Target, a NIPSNAP protein from Actinomycetes: MPRTTQLRTYTIKPEMLDAWLGLWHTEIVPLRRAHGFEIGLAWVDREHSRFVWLIAYDGEDGFAAANARYWNSPERERMPLQPEDYLVGSEVRDVEPA

Starting antibody Fv: VH: QVQLVQSGAEVKKPGSSVKVSCKASGGTSKHYQFSWVRQAPGQGLEYLGYIKEEYGKINYNEKFKGRVTITADKSTSTAYMELSSLRSEDTAVYYCAREPLIVKPGEKSSEVWGQGTMVTVSS VL: DVVMTQSPLSLPVTLGQPASISCRSSQSLLHRFGFTYLNWFQQRPGQSPRRLIYKVSNRDSGVPDRFSGSGSGTDFTLKISRVEAEDVGVYYCMQTLQGRRTFGQGTKLEIK

Modelled complex:
């Protein structure tokens, strides 16, 4: 299957930005990697409460299947982090190397 | 002005299956959750499960022990609920509901409900 | 499963007067990250349910501000500041802890 790379741009509730950054590092990144995702660079724009990151997958089953498996895993179920509690905006775009 | 239109009433025999559809009109379905709830005659509300379309996340009420299957078709903005091995106590109105997962600053969440689908299970 | 207990089950109210409905959970609804997922619904006679309140105190779009929710932990309240004729119906609380969702048994509001 071809590699899929997504550029994800989140607008975070300002009062939740630091909490989000902590949880992203300690909860989201390790579990995503355990499911075979590659985590690229990530950036925070504190002035606008915006978080930008790259996530990729090139396994044989494809990004969509891997993503569904991640979201339905027992580990994700026990992670009581729901993005809708932190996010007020989300944009996801497929990207390729320039 | 999103509307949820459900499939029509059904009369079923014990042991059979029913599949109820719920079509959303007038909006995108990218970041929505569809929920299924039933109400037996004269009774309160009972939750069946949900699907978060964008993530492919599904949750079922364990009471049904795998008898319920919830799916969605993003291309038609339609959610489905199938209940198998029907029993007389499954006689109820089955509702779907849809809500946005992300709410922009200054906006309020909006949950929309379908009109309900009566399923009657009798011999 | 989390059991949701409502009181009263029947609530006759004089038009224009306040009304209050209580909902108690069998375990704390406080989430590890500080969120509480307690919703309130209204079902008018012969109609589909309608969400009024999400996450304890947030009104759904189009819900009049005479409806308010409050509470924490295991004890939650829906208040109607001035009951109107259109408020007749059954009111339900629902918890969404850890994806599992359970309704209270309902409170029937009637005008005296």
């Amino acid at each position: 299957m071809p590699r899929t790379t997504q550029l994800r741009t989140y607008t975070i509730k300002p009062e939740m930005l630091d909490a989000w950054l902590g949880l992203w590092h300690t909860e989201i990144v390790p579990l995503r990697r355990a499911h075979g995702f590659e985590i690229g660079l990530a950036w925070v724009d504190r002035e606008h409460s915006r978080f930008v990151w790259l996530i990729a997958y090139d396994g044989e089953d494809g990004f969509a299947a891997a993503n569904a498996r991640y979201w339905n895993s027992p580990e994700r179920e026990r992670m009581p982090l729901q993005p809708e509690d932190y996010l007020v905006g989300s944009e996801v775009r497929d990207v390729e190397p320039a | 002005q999103v509307q949820l239109v459900q499939s029509g009433a059904e009369v079923k025999k014990p042991g059979s299956s029913v599949k109820v559809s719920c079509k959303a009109s007038g909006g995108t379905s990218k970041h929505y959750q569809f929920s299924w709830v039933r109400q037996a005659p004269g009774q309160g509300l009972e939750y069946l499960g949900y699907i978060k379309e964008e993530y492919g996340k599904i949750n079922y009420n364990e009471k049904f022990k795998g008898r319920v299957t919830i799916t969605a078709d993003k291309s038609t903005s339609t959610a489905y609920m199938e209940l198998s091995s029907l029993r007389s106590e499954d006689t109820a109105v089955y509702y779907c509901a849809r809500e946005p997962l992300i709410v922009k600053p200054g906006e309020k969440s909006s949950e929309v409900w379908g009109q309900g689908t009566m399923v009657t299970v009798s011999s | 499963d989390v059991v949701m207990t409502q009181s009263p089950l029947s609530l006759p109210v004089t038009l224009g007067q306040p009304a209050s409905i209580s909902c108690r959970s069998s375990q704390s609804l406080l989430h590890r990250f500080g969120f509480t997922y307690l919703n309130w619904f209204q079902q008018r006679p012969g109609q589909s349910p309608r969400r009024l309140i999400y996450k304890v105190s947030n009104r759904d779009s189009g819900v009049p501000d005479r409806f308010s929710g409050s509470g924490s932990g295991t004890d939650f309240t829906l208040k109607i500041s001035r009951v109107e004729a259109e408020d007749v119906g059954v009111y339900y609380c629902m918890q969404t802890l850890q994806g599992r969702r359970t309704f209270g048994q309902g409170t029937k509001l009637e005008i005296k």

The site centres on target residues Pro80 to Ser90, where acidic Glu84 and Asp85 lead into a strand bearing Val88 and Gly89. Trp71, Asn72 and Glu77 form another patch, and Met16, Leu23 and Glu27 also contribute. Binder residues carry HC (heavy chain) or LC (light chain), unprefixed residues are the target's, and numbering is sequential along each chain. All structures and binding outcomes here are computed, not measured.

At the start, CDR-H2 covers the Trp71 patch, CDR-H3 lies against Glu84 and the strand, and CDR-L1 meets Pro80 and Asp85. Each trial edits the parent, meaning the best design so far, and is compared with it.

Trial 1. The HC I102Y/LC F35L variant is expected to bind about as well as the parent. In CDR-H3, HC Tyr102 keeps the isoleucine's contacts with Leu87, Val88 and Gly89 and adds Glu84 and Ser90. In CDR-L1, the smaller LC Leu35 still touches Asp85 but gives up Met16 and Tyr86. A gain and a loss may be cancelling, and neither edit is kept.

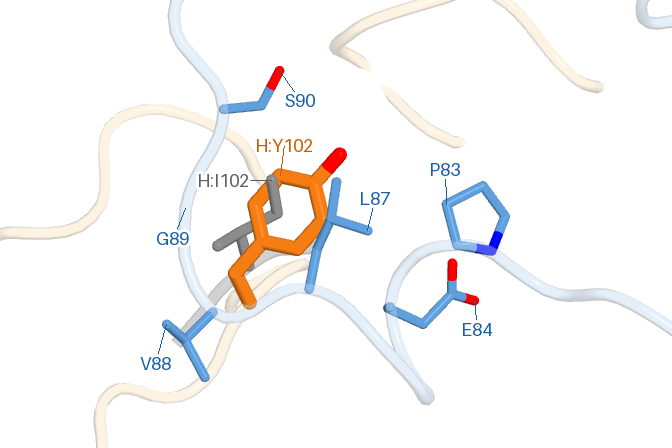
HC I102Y beside Glu84 and Leu87 to Ser90, with the old side chain gray, the new one orange and target residues blue. Each close-up shows one of several predicted models, with close polar atoms joined by dashes; only those that persist from model to model count as bonds in the text.

Trial 2. We try LC R32K/Y37M; binding drops sharply, per model. LC Lys32 still rests on Pro80 but lacks the arginine's salt bridge to Glu27. LC Tyr37 lies against Gln82 and hydrogen-bonds to Asp85, whereas methionine, with no hydroxyl, makes no lasting contact. Either CDR-L1 loss could matter, and the parent stays.

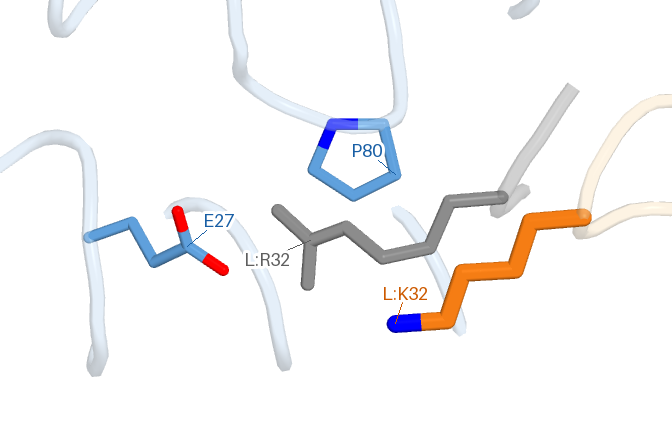
LC R32K with target Glu27 and Pro80.

Trial 3. In our computational screen, HC K52L/LC F35K is predicted to weaken binding greatly. The variant cannot be placed reliably, so only the old contacts are available. Leucine cannot reproduce the salt bridge from HC Lys52 in CDR-H2 to Glu84, and lysine is probably a poor substitute for the LC Phe35 ring against Met16 and Tyr86. Both edits are dropped.

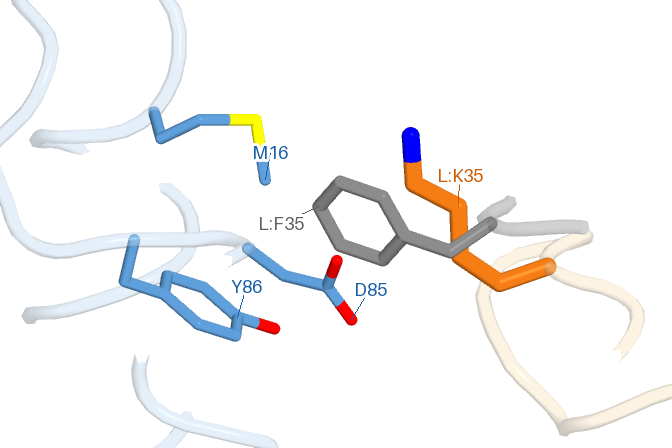
LC F35K with target Met16, Asp85 and Tyr86.

Trial 4. The HC I102L/LC R32K variant is predicted to leave the binder about as able to bind, and is not kept. HC Leu102 adds contact with Glu84 and Ser90, while LC Lys32 again loses Glu27. Since LC R32K is tolerated here, LC Y37M looks the likelier cause of the drop in trial 2, although the leucine could be masking a cost.

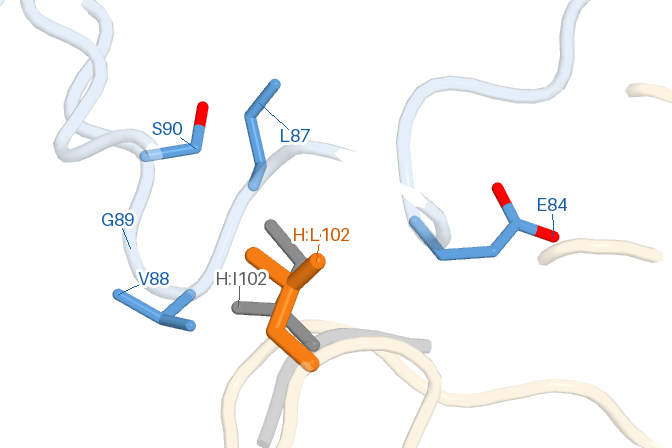
HC I102L with target Glu84 and Leu87 to Ser90.

Trial 5. We try HC K57F/V103P; modelled binding falls steeply, and no dependable complex emerges. In the parent, HC Lys57 lies against Trp71 and pairs with Glu77, a charge interaction phenylalanine cannot supply. HC Val103 only grazes Leu87 and Val88, but proline there might distort CDR-H3. The effects cannot be separated, and the parent stands.

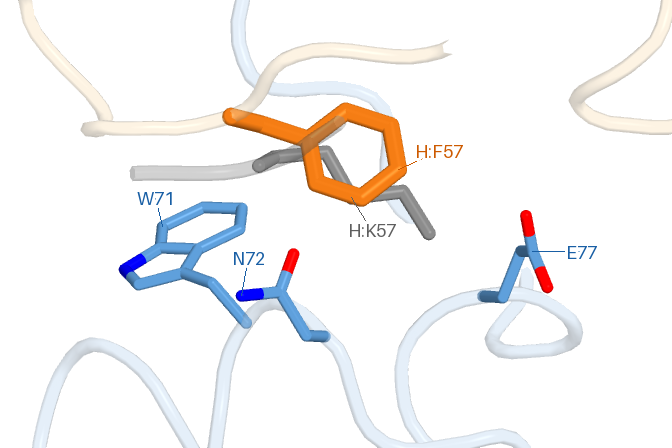
HC K57F with target Trp71, Asn72 and Glu77.

Trial 6. In the screen, HC H31Y/I102F is predicted to strengthen binding. In CDR-H1, HC His31 hardly reaches Ser90, while the longer tyrosine presses against it and forms a hydrogen bond. HC Phe102 retains Leu87 to Gly89 and extends to Glu84 and Ser90. Fuller coverage of the strand plausibly helps, though neither edit can be credited alone. This variant becomes the parent.

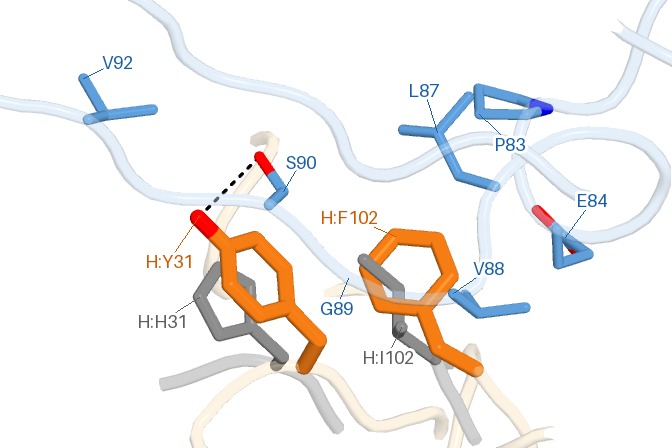
HC H31Y/I102F with target Pro83, Glu84, Leu87 to Ser90 and Val92.

Trial 7. The HC V103W/LC R32I variant is expected to be far less able to bind, and is set aside. Its position on the target is uncertain. Isoleucine removes the charge that pairs LC Arg32 with Glu27, and tryptophan may be too bulky where HC Val103 just brushes Val88.

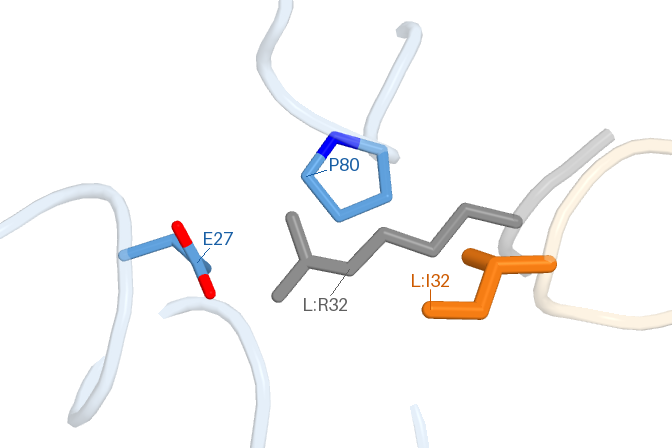
LC R32I with target Glu27 and Pro80.

Trial 8. We try LC Q98H; binding holds about steady, per model. Neither glutamine nor histidine at this CDR-L3 position keeps contact with the target, which fits the lack of effect. The parent is unchanged.

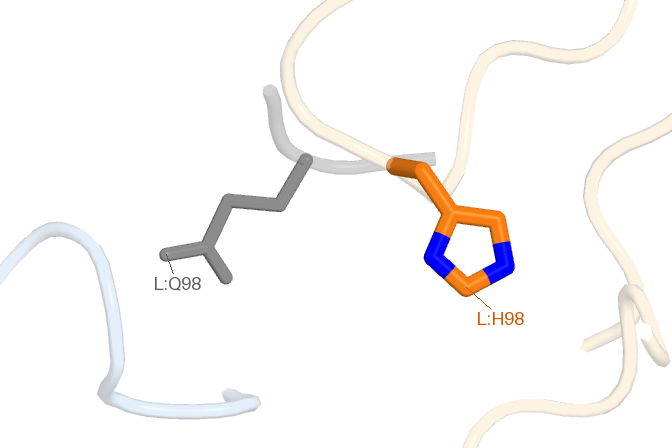
LC Q98H, with the parent laid onto the new pose and no target residue near enough to draw.

Trial 9. In the screen, HC Y55T is predicted to weaken binding severely. The ring of HC Tyr55 in CDR-H2 sits against Trp71, and the threonine variant has no trustworthy placement. This single edit suggests that a short, polar side chain cannot supply the packing the indole needs. Tyrosine stays.

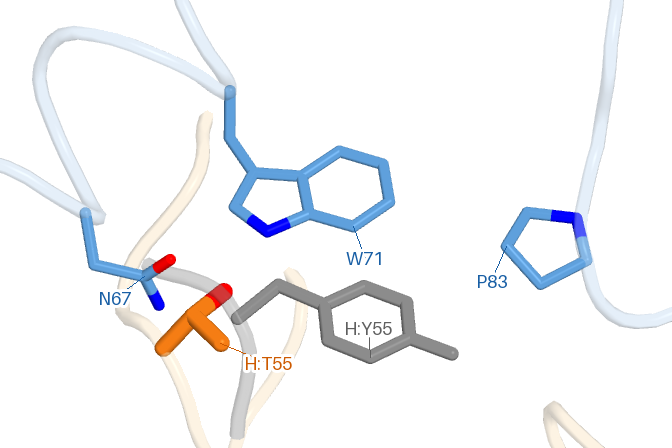
HC Y55T laid onto the parent's pose, with target Asn67, Trp71 and Pro83.

Trial 10. The HC Y31N variant is predicted to leave the binder less able to bind. Asparagine only skims Ser90, losing the tyrosine's hydrogen bond and packing. Like the original histidine, it can form hydrogen bonds but appears too short to do so here. HC Tyr31 is retained.

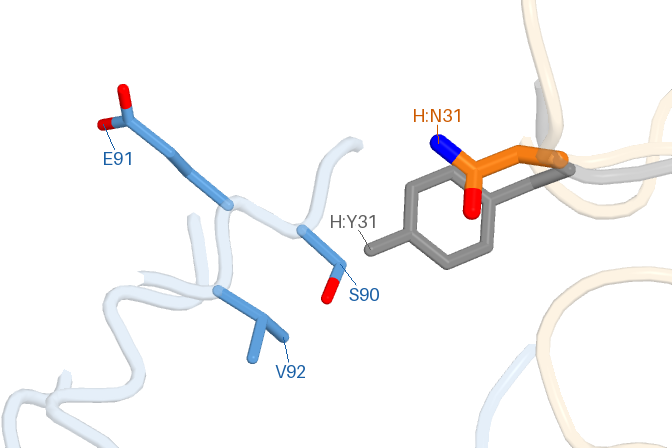
HC Y31N with target Ser90, Glu91 and Val92.

Trial 11. We try HC K57W/F102E; computed binding drops a long way, with no reliable structure to inspect. HC Lys57 packs against Trp71, hydrogen-bonds to its backbone and pairs with Glu77, and tryptophan lacks the charge for that pairing. Glutamate in place of HC Phe102 would face nonpolar Leu87 and Val88 and could repel Glu84. Neither edit is carried forward.

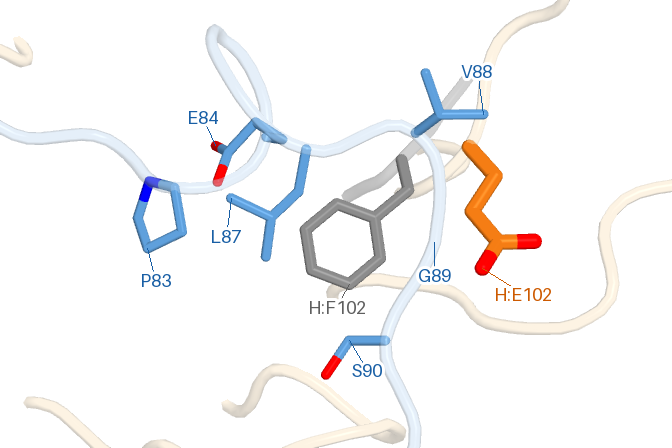
HC F102E with target Pro83, Glu84 and Leu87 to Ser90.

Trial 12. In the screen, HC Y55M/LC Y37H is predicted to weaken binding, so the parent stays. HC Met55 keeps Trp71 and adds Pro83, and LC His37 preserves both the packing and the hydrogen bond with Asp85. The contacts do not explain the decline; one or both tyrosines may simply fit the same partners better.

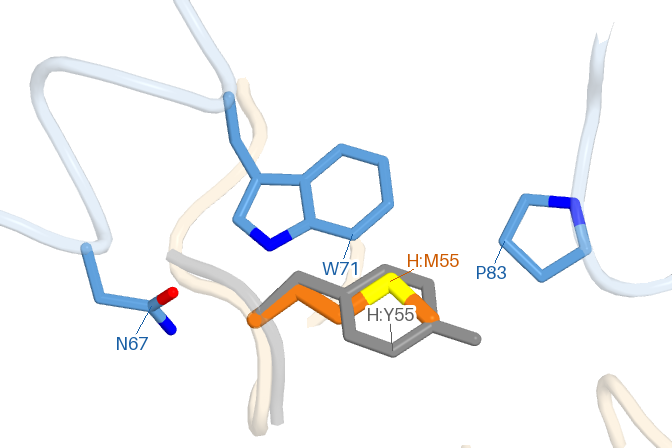
HC Y55M with target Asn67, Trp71 and Pro83.

Trial 13. The LC H31N variant is expected to leave the binder better able to bind, and becomes the parent. At this CDR-L1 position, histidine and asparagine both rest on Pro80 and hydrogen-bond to its backbone. The unchanged contacts offer no explanation, though the smaller amide might make that bond with better geometry.

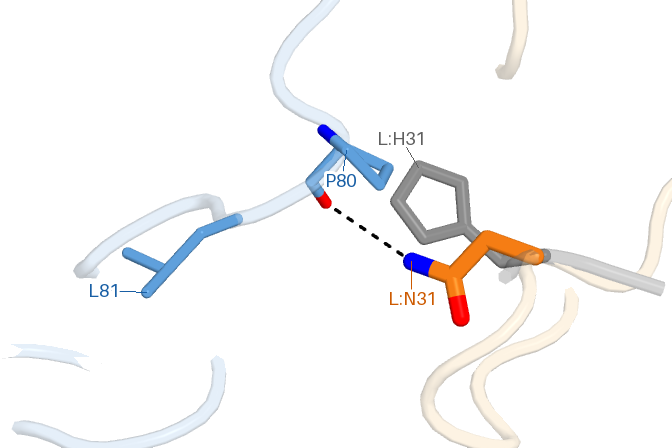
LC H31N with target Pro80 and Leu81.

Trial 14. We try LC F33Y; binding stays roughly level, per model. Tyrosine keeps the phenylalanine's contacts with Leu23, Pro80 and Leu81 and adds a hydrogen bond to Glu27. That bond may only repay the cost of taking polar groups out of water. The edit is not adopted.

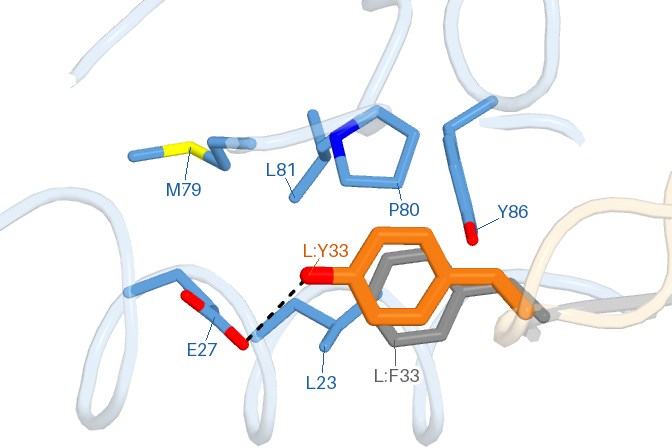
LC F33Y with target Leu23, Glu27, Met79 to Leu81 and Tyr86.

Trial 15. In the screen, HC F34V/LC F33Y is predicted to strengthen binding. LC Tyr33 repeats its contacts from trial 14, so the difference points to HC F34V, alone or together with the tyrosine. Neither residue at HC position 34, in CDR-H1, has lasting target contact, but HC Phe102 now reaches Pro83, which suggests an indirect adjustment of the loops. Both edits enter the parent.

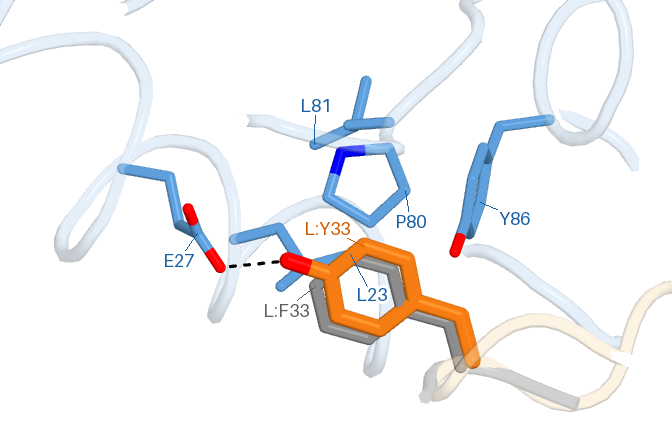
LC F33Y with target Leu23, Glu27, Pro80, Leu81 and Tyr86.

Trial 16. The HC L101K variant is predicted to be much less able to bind, and is rejected. Lysine keeps the leucine's packing against Glu84 and even adds a salt bridge. Elsewhere, HC Tyr31 loses its hydrogen bond to Ser90 while HC Glu54 gains one, and HC Phe102 leaves Pro83. These shifts, or the cost of partly burying a charge, may outweigh the new ion pair.

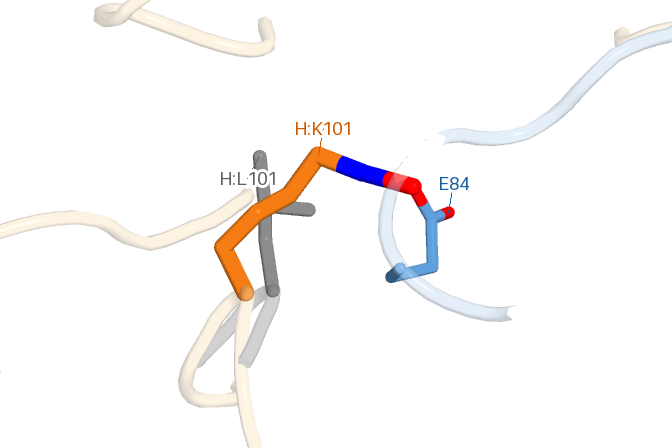
HC L101K with target Glu84.

The best design overall carries HC H31Y/F34V/I102F and LC H31N/F33Y. It has a confidently modelled interface and is predicted to bind far better than the start.

Final Fv: VH: QVQLVQSGAEVKKPGSSVKVSCKASGGTSKYYQVSWVRQAPGQGLEYLGYIKEEYGKINYNEKFKGRVTITADKSTSTAYMELSSLRSEDTAVYYCAREPLFVKPGEKSSEVWGQGTMVTVSS VL: DVVMTQSPLSLPVTLGQPASISCRSSQSLLNRYGFTYLNWFQQRPGQSPRRLIYKVSNRDSGVPDRFSGSGSGTDFTLKISRVEAEDVGVYYCMQTLQGRRTFGQGTKLEIK

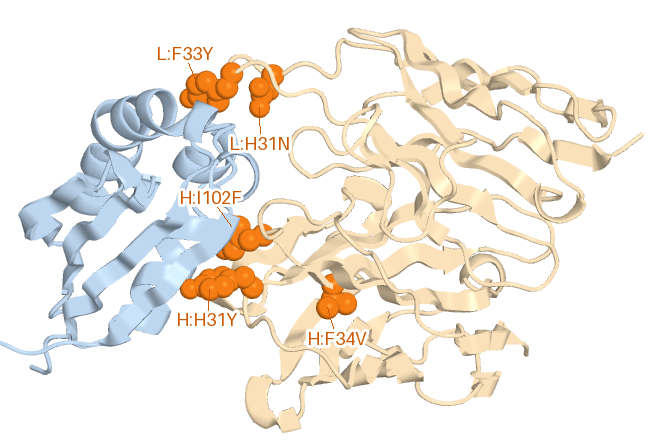
The whole final complex, with the target pale blue, the binder pale orange and side chains that differ from the start as orange spheres.

The predictions favor aromatic packing supported by well-placed positive charges. Along the target strand, they favor the pairing of a large nonpolar side chain, HC Phe102, with one long enough to hydrogen-bond to Ser90, HC Tyr31. Trp71 is best served by the ring of HC Tyr55. In CDR-L1, the preferred set is a compact LC Asn31 at the Pro80 backbone, rings at LC positions 33 and 35 against Leu23 and Met16 respectively, and LC Tyr37 at Asp85. Away from the contact surface, the smaller HC Val34 is favored in the presence of LC Tyr33.

The best model also keeps HC Lys52 at Glu84, HC Lys57 at Glu77, LC Arg32 at Glu27 and LC Lys55 at Asp85, though no trial tests these salt bridges singly. Extra charge is not automatically useful, since HC position 101 does much better as leucine than as lysine despite touching Glu84. The predictions argue against short polar replacements for HC Tyr31 or HC Tyr55. On the weaker evidence of paired edits, they also discourage an acid at HC position 102, proline or tryptophan at HC position 103, lysine at LC position 35, replacing LC Tyr37, and removing the charges that face the target's glutamates.